Client: The target is a transient receptor ion channel domain-containing protein from Neoptera.

Target sequence: MADEKKHLDGVGLQIEGPGISFKRPVEMPNLPKSLSLEEKKYLLAVERGDAANVRRILQRAHRRHNIDMNCADSLGRGALVLAIEGENLEMVELLVVMGVETRDALLHAINSEFVEAVELLNYK

Starting minibinder sequence: QNDAGLPPEERERRYERRHKKQLLRDAEGVLAFYIREGKSEEAIEAVRFNVRRLRAELAASAA

Predicted complex (target, then binder):
């Protein structure tokens, strides 16, 4: 909590209390992130319908946290959106089961009229 | 598997059942992992719900 670190009090090193904080809520989600090579491979495997590879990638991601399974391409499409655009219900099921976030994909499935995907994503 | 001699419709049903069994194994693995990691109750319940759904679907397809 350096005095002159100015507005950084919200994000810190020493977090307790109102000191330096980072309790800055998630700050800047508005910039697209560059995808790592492994994240590009993940999204490509989803797009190709390669479920065995996607399963292996996500199993590894759970253990190692080496990719953001909710990453998106330069058009803002994450794995679930790609699966929905490909009408690949099996891939949608796999991604949901593996813990990929579903909020944005539900709206996309509704707009695409992919009824089985809507039912799967909304069943919660 | 040795599905090659089956009618197309039966081949499809067997594939779908095998796929669902694999999904159930996946969901059970994620559930165990989430519990071990101490994920939020909301995250754990979402996965537990998937496990229950897949079990019900498999039971229905066996009838």
């Amino acid at each position: 909590m350096a005095d002159e670190k100015k507005h950084l009090d919200g994000v810190g090193l020493q977090i307790e209390g109102p000191g330096i904080s980072f309790k800055r809520p998630v700050e800047m989600p508005n910039l697209p992130k560059s995808l790592s090579l492994e994240e590009k491979k993940y999204l490509l495997a989803v797009e190709r319908g390669d479920a065995a590879n996607v399963r292996r990638i996500l199993q590894r991601a759970h253990r190692r946290h080496n990719i953001d399974m909710n990453c998106a391409d330069s058009l803002g499409r994450g794995a679930l959106v790609l699966a929905i655009e490909g009408e690949n219900l099996e891939m949608v099921e796999l991604l949901v089961v593996m813990g990929v976030e579903t909020r944005d994909a539900l709206l996309h499935a509704i707009n695409s009229e992919f009824v089985e995907a809507v039912e799967l994503l909304n069943y919660k | 598997q040795n599905d090659a001699g089956l009618p197309p419709e039966e081949r499809e049903r067997r594939y779908e059942r095998r796929h669902k069994k694999q999904l159930l194994r996946d969901a059970e693995g994620v559930l165990a992992f989430y519990i071990r990691e101490g994920k939020s109750e909301e995250a754990i319940e979402a996965v537990r719900f998937n496990v229950r759904r897949l079990r019900a679907e498999l039971a229905a397809s066996a009838a």

All structures and outcomes here are computed predictions, with no experimental confirmation.

True or false: E to R at position 16 weakens the binder.

Consultant: False, it is predicted to bind more strongly, and this variant becomes the parent, the design that further mutations build on. Neither side chain makes a steady target contact. Elsewhere, binder K20 loses its salt bridge to target E93, while binder E57 no longer sits near that same negative charge. Less repulsion may help, but the link is indirect.

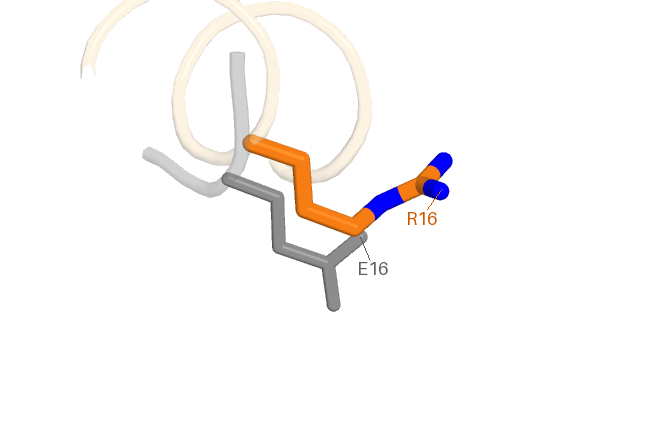
E to R at position 16, old side chain gray and new orange, with no target residue (blue in other close-ups) near enough to draw. Only one of the repeated predictions is pictured each time, with dashes for its possible hydrogen bonds; the text goes by what most predictions agree on, which may be fewer bonds.

Client: Does Y to F at position 34 strengthen the hold on the target?

Consultant: No, predicted binding gets weaker, so the parent stays. Y34 only grazes target H62, M98 and G99, whereas F34 rests against G99. However, binder Y15 loses its hydrogen bond and packing with target E90, and binder H19 its hydrogen bond to target E93. Those distant losses may outweigh the local gain.

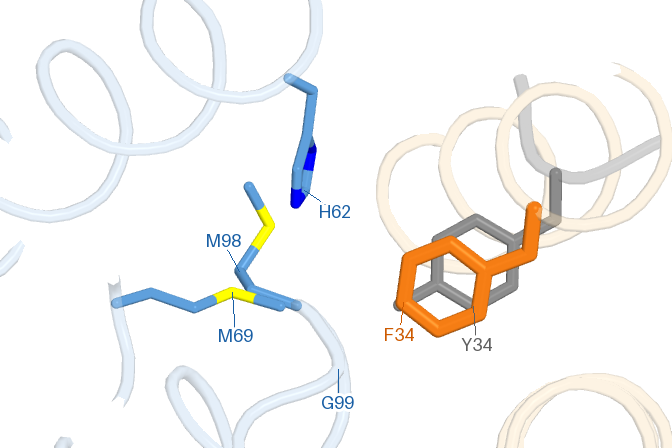
Y to F at position 34, with target H62, M69, M98 and G99.

Client: D to L at position 26 would impair recognition of the target. True?

Consultant: True, modelled recognition suffers, and the mutation is dropped. D26 lies against target R55 and M98 and forms a salt bridge with R55. Leucine cannot pair with that charge, and the binder adopts a different pose, with L26 on target V118 and E119. The salt bridge may help determine where the binder sits.

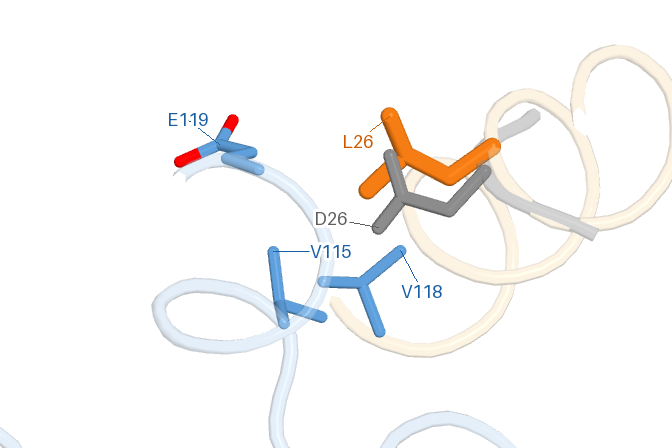
D to L at position 26, with the old binder laid onto the new pose beside target V115, V118 and E119.

Client: Take H to W at position 19, V to A at position 30 and A to S at position 43 together. Do they reduce the hold?

Consultant: No, the computed hold becomes firmer, and all three carry forward. W19 keeps histidine's packing on target E90 and hydrogen bond to E93, and its larger ring also reaches A51 and L94. A30 retains target M98 but gives up H62, while position 43 has no steady contact either way. Binder F33 also gains target H65, and binder Y34 hydrogen bonds to the backbone of target G99. No single mutation can be given the credit.

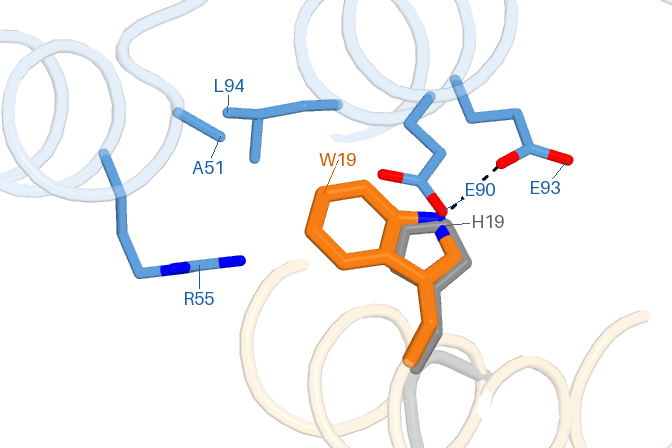
H to W at position 19, with target A51, R55, E90, E93 and L94.

Client: Does the variant with E to Y at position 37 retain less affinity than the parent?

Consultant: Yes, far less is predicted, so E37 stays. The glutamate hydrogen bonds to target H65, but with tyrosine the binder cannot be placed reliably. A bulky ring may fit poorly here, though there are no dependable new contacts to show it.

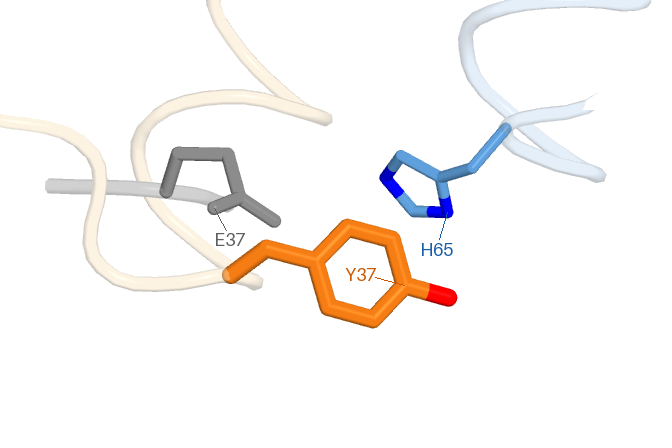
E to Y at position 37, with target H65.

Client: True or false: F to R at position 33 makes a weaker binder.

Consultant: True, it is predicted to be much weaker and is set aside. F33 leans on target H62 and H65. R33 contacts H62, hydrogen bonds to its backbone and lies against target R63, a probably unfavorable meeting of positive charges. Despite some gains elsewhere, binder W19 loses its hydrogen bond to target E93, and binder R53 leaves target Y123.

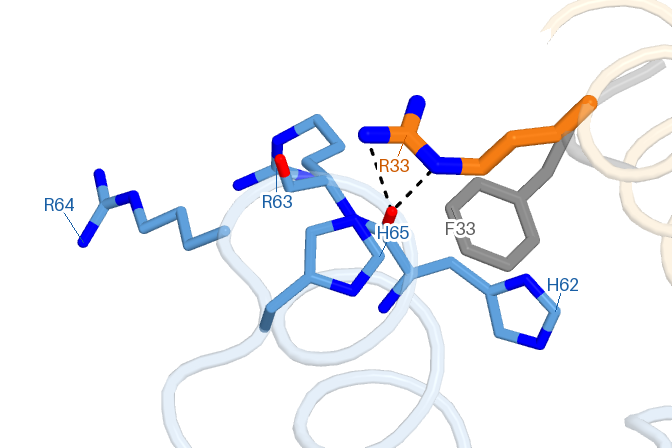
F to R at position 33, with target H62, R63, R64 and H65.

Client: Does Y to F at position 15 strengthen binding?

Consultant: No, computed binding gets far weaker, and the parent stands. Y15 both hydrogen bonds to target E90 and packs against it, while F15 hardly reaches it. The side chains differ only by a hydroxyl, which suggests that donating a hydrogen bond to this carboxylate matters.

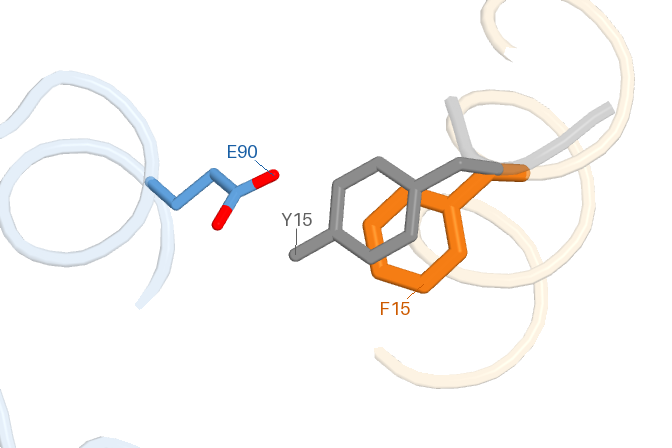
Y to F at position 15, with target E90.

Client: Q to H at position 22 would impair recognition. Is that so?

Consultant: It is, predicted recognition falls sharply, so Q22 remains. Glutamine lies along target R55, whereas histidine only brushes it, and binder A27 loses contact with target V97. A flexible side chain may follow the arginine better than a rigid ring can.

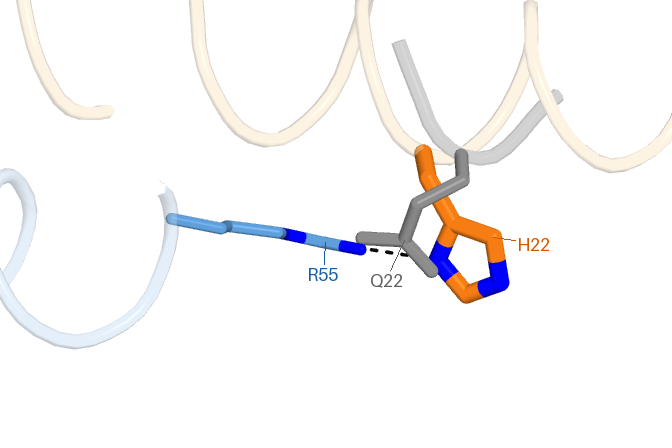
Q to H at position 22, with target R55.

Client: Does F to D at position 33 reduce how well the binder holds on?

Consultant: No, the modelled hold becomes firmer, making this the new parent. Where F33 contacts target H62 and H65, D33 contacts H62 and R63 and forms a salt bridge with R63. Binder Y34 settles against target H62, though binder A27 loses target V97. Since arginine fares so poorly at position 33, complementing the target's positive charge is a likely explanation.

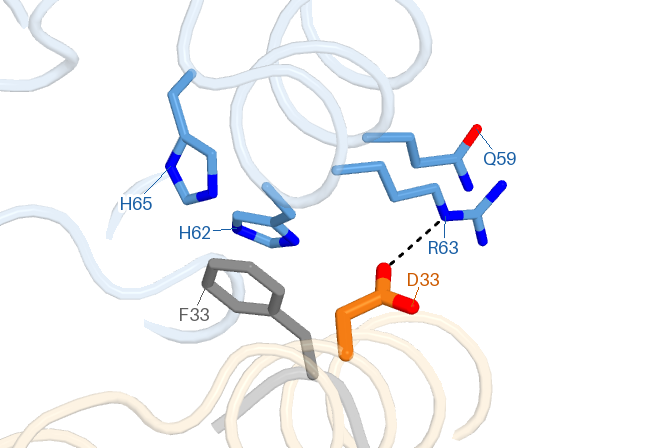
F to D at position 33, with target Q59, H62, R63 and H65.

Client: In this parent, does Y to F at position 34 leave less affinity?

Consultant: No, predicted affinity is about the same, and Y34 is kept. Both rings rest on target H62, and binder A30 gains contact with target M98. The hydroxyl seems dispensable here, although removing it hurts in the earlier parent. A mutation's effect can depend on the surrounding sequence.

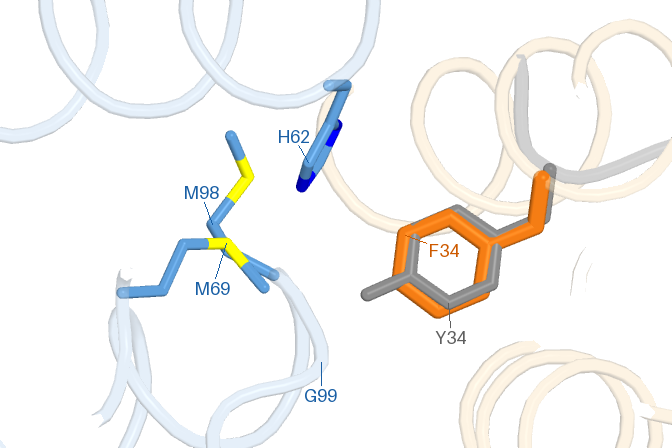
Y to F at position 34, beside target H62, M69, M98 and G99.

Client: True or false: E to V at position 37 weakens binding.

Consultant: False; computed binding barely shifts, and the parent is unchanged. Valine replaces the hydrogen bond to target H65 with packing on the same residue. Negative charge therefore looks optional, and tyrosine's trouble is more plausibly its size.

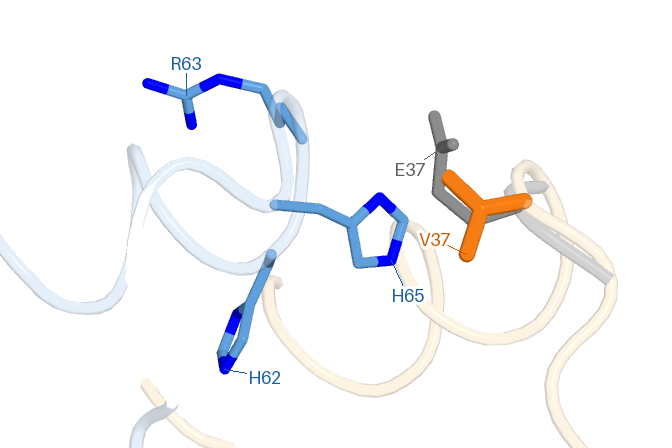
E to V at position 37, with target H62, R63 and H65.

Client: Does D to Y at position 26 strengthen the hold?

Consultant: No, the predicted hold gets much weaker, so D26 stays. Tyrosine still touches target R55 and trades M98 for L94, but the salt bridge is gone. Binder Q22 also loses its packing on R55, as does binder D33 on target R63. New contacts elsewhere with target M69, V97 and M98 apparently cannot compensate.

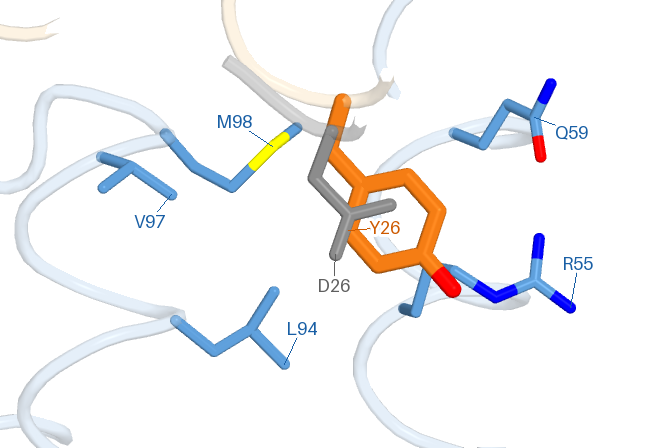
D to Y at position 26, with target R55, Q59, L94, V97 and M98.

Client: A to G at position 30 would impair recognition. True?

Consultant: True, modelled recognition is severely impaired, and alanine is retained. A30 only skims target H62, V97 and M98, yet glycine leaves the binder without a reliable placement. Such light contacts hardly explain the drop. Glycine's flexibility may destabilize the first helix, which carries most of the interface.

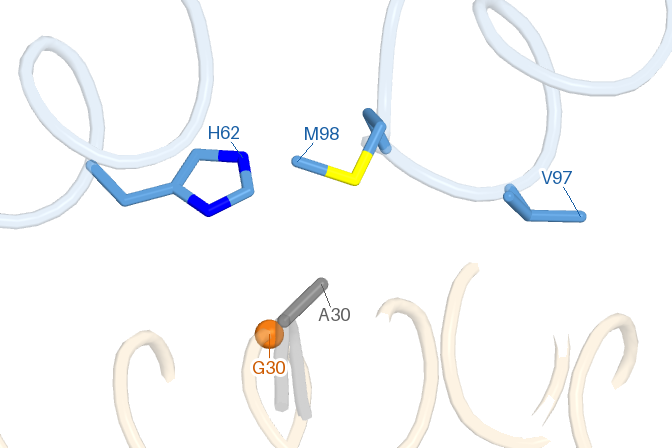
A to G at position 30, with the variant laid onto the parent's pose beside target H62, V97 and M98.

Client: Does Y to H at position 15 loosen the hold?

Consultant: No, the expected hold is essentially unaffected, and the parent stays. Histidine loses tyrosine's packing on target E90 but keeps the hydrogen bond, and binder R16 gains salt bridges to target E90 and E93. Set beside phenylalanine, this supports a need for hydrogen bonding, though the new bridges may also compensate.

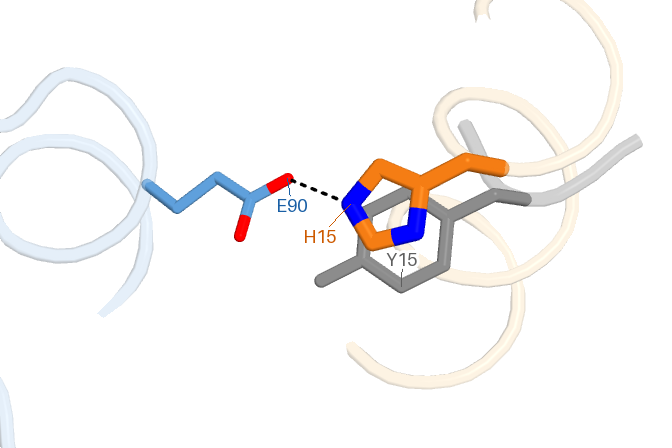
Y to H at position 15, with target E90.

Client: Does a variant with W to R at position 19, Q to R at position 22 and D to L at position 26 retain less affinity than the parent?

Consultant: Yes, it is predicted to retain less, and none is adopted. The parent's residues cover target A51, R55, E90, E93 and M98. The variant sits differently: binder R19 and R22 touch target V115 and form salt bridges with target E116 and E119 respectively, while binder L26 meets target V118 and E119. This echoes the shift with L26 alone, but the three effects cannot be separated.

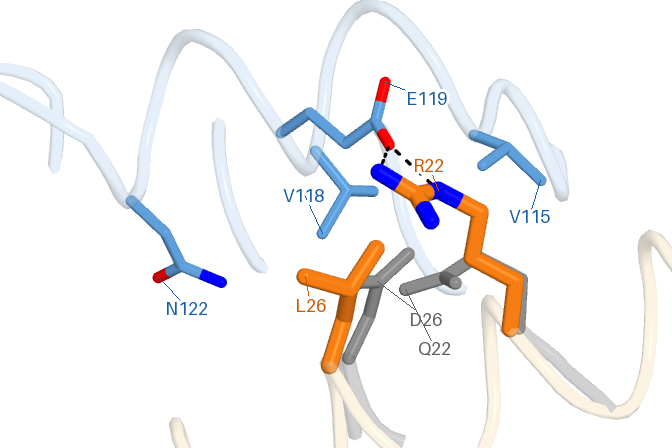
D to L at position 26 and Q to R at position 22, with the old binder laid onto the new pose beside target V115, V118, E119 and N122.

Client: True or false: Q to W at position 22 makes a weaker binder.

Consultant: True, it is computed to be far weaker and is discarded. Glutamine fits against target R55, while tryptophan yields no trustworthy arrangement of the complex. Together with histidine, this suggests that rings suit the spot poorly.

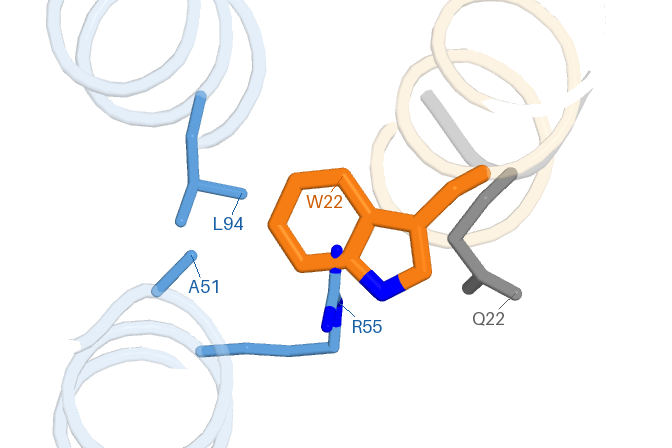
Q to W at position 22, with the variant laid onto the parent's pose beside target A51, R55 and L94.

Client: Do W to Y at position 19, D to V at position 26 and D to N at position 33 together strengthen binding?

Consultant: No, predicted binding gets far weaker, so the parent remains. The salt bridges to target R55 and R63 disappear and the binder relocates. Y19 lies on target V115 and hydrogen bonds to the backbones of E113 and V115. Binder V26 meets target V118 and E119, and binder N33 grazes target N122. Losing both acids may remove the anchors, though no mutation can be singled out.

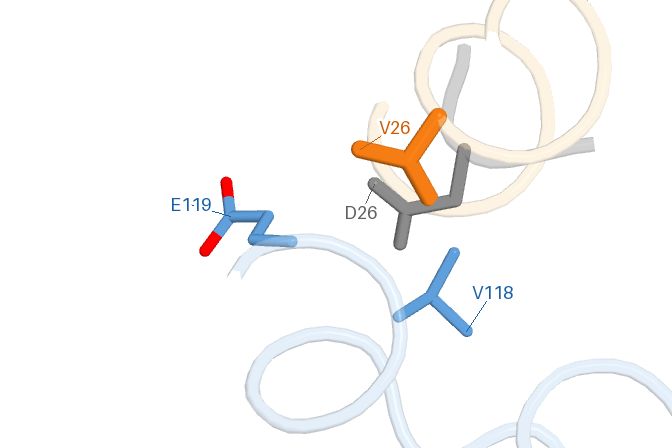
D to V at position 26, with the old binder laid onto the new pose beside target V118 and E119.

Client: E to D at position 37 would impair recognition. True?

Consultant: Not true; modelled recognition stays about level, and E37 is kept. The shorter acid still hydrogen bonds to target H65. Binder R16 gains a salt bridge to target E93 and binder D33 a hydrogen bond to target H62, perhaps offsetting lost packing on target M98 and R63.

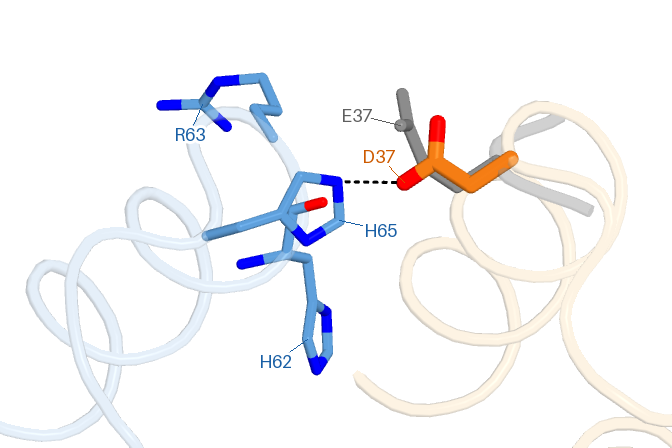
E to D at position 37, with target H62, R63 and H65.

Client: Does L to R at position 23 reduce the hold?

Consultant: Yes, the predicted hold is greatly reduced, and leucine stays. L23 nestles against target E93 and L94, whereas the arginine variant has no dependable pose. Despite the nearby acid, this spot probably needs nonpolar packing that a long, charged side chain cannot supply.

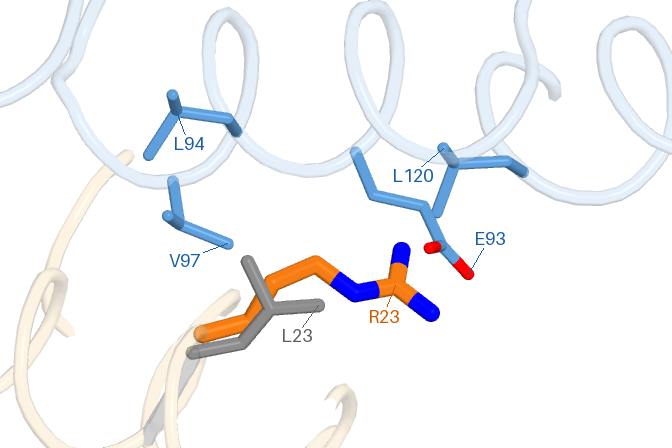
L to R at position 23, with the variant laid onto the parent's pose beside target E93, L94, V97 and L120.

Client: Which design is best overall?

Consultant: The current parent: QNDAGLPPEERERRYRRRWKKQLLRDAEGALADYIREGKSEESIEAVRFNVRRLRAELAASAA

It carries E to R at position 16, H to W at position 19, V to A at position 30, F to D at position 33 and A to S at position 43. It is predicted to bind far better than the starting design, with a confidently modelled interface.

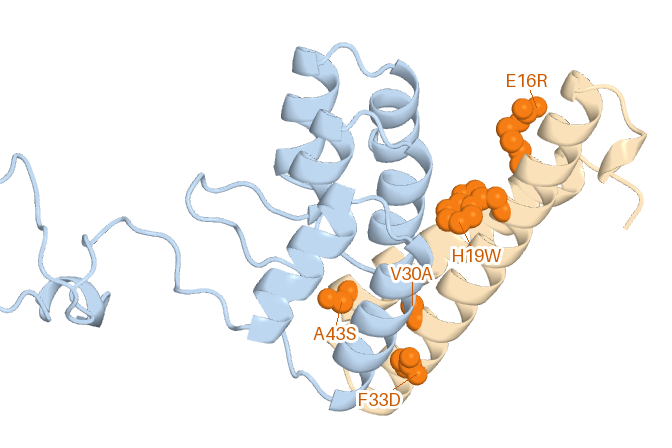
The whole final complex, target pale blue and binder pale orange, with side chains that differ from the start as orange spheres.

Client: What does this target want from a binder?

Consultant: The predictions favor a first helix that meets the target's arginines with acids: binder D26 on target R55 and binder D33 on target R63. They favor hydrogen bond donors facing its glutamates, with tyrosine or histidine at position 15 for target E90, and W19, adopted alongside other mutations, for target E93. In between, binder Q22 suits target R55, binder L23 supplies nonpolar packing, and alanine serves at position 30.

Binder position 34 accepts tyrosine or phenylalanine in the final design, and position 37 accepts glutamate, aspartate or valine. On the second helix, F49 contacts target Y123, while binder N50 meets target V97 and the backbone of V96, though neither position is varied.

The predictions argue against removing the acid at position 26, and against phenylalanine at 15, rings at 22, arginine at 23 or 33, glycine at 30 and tyrosine at 37.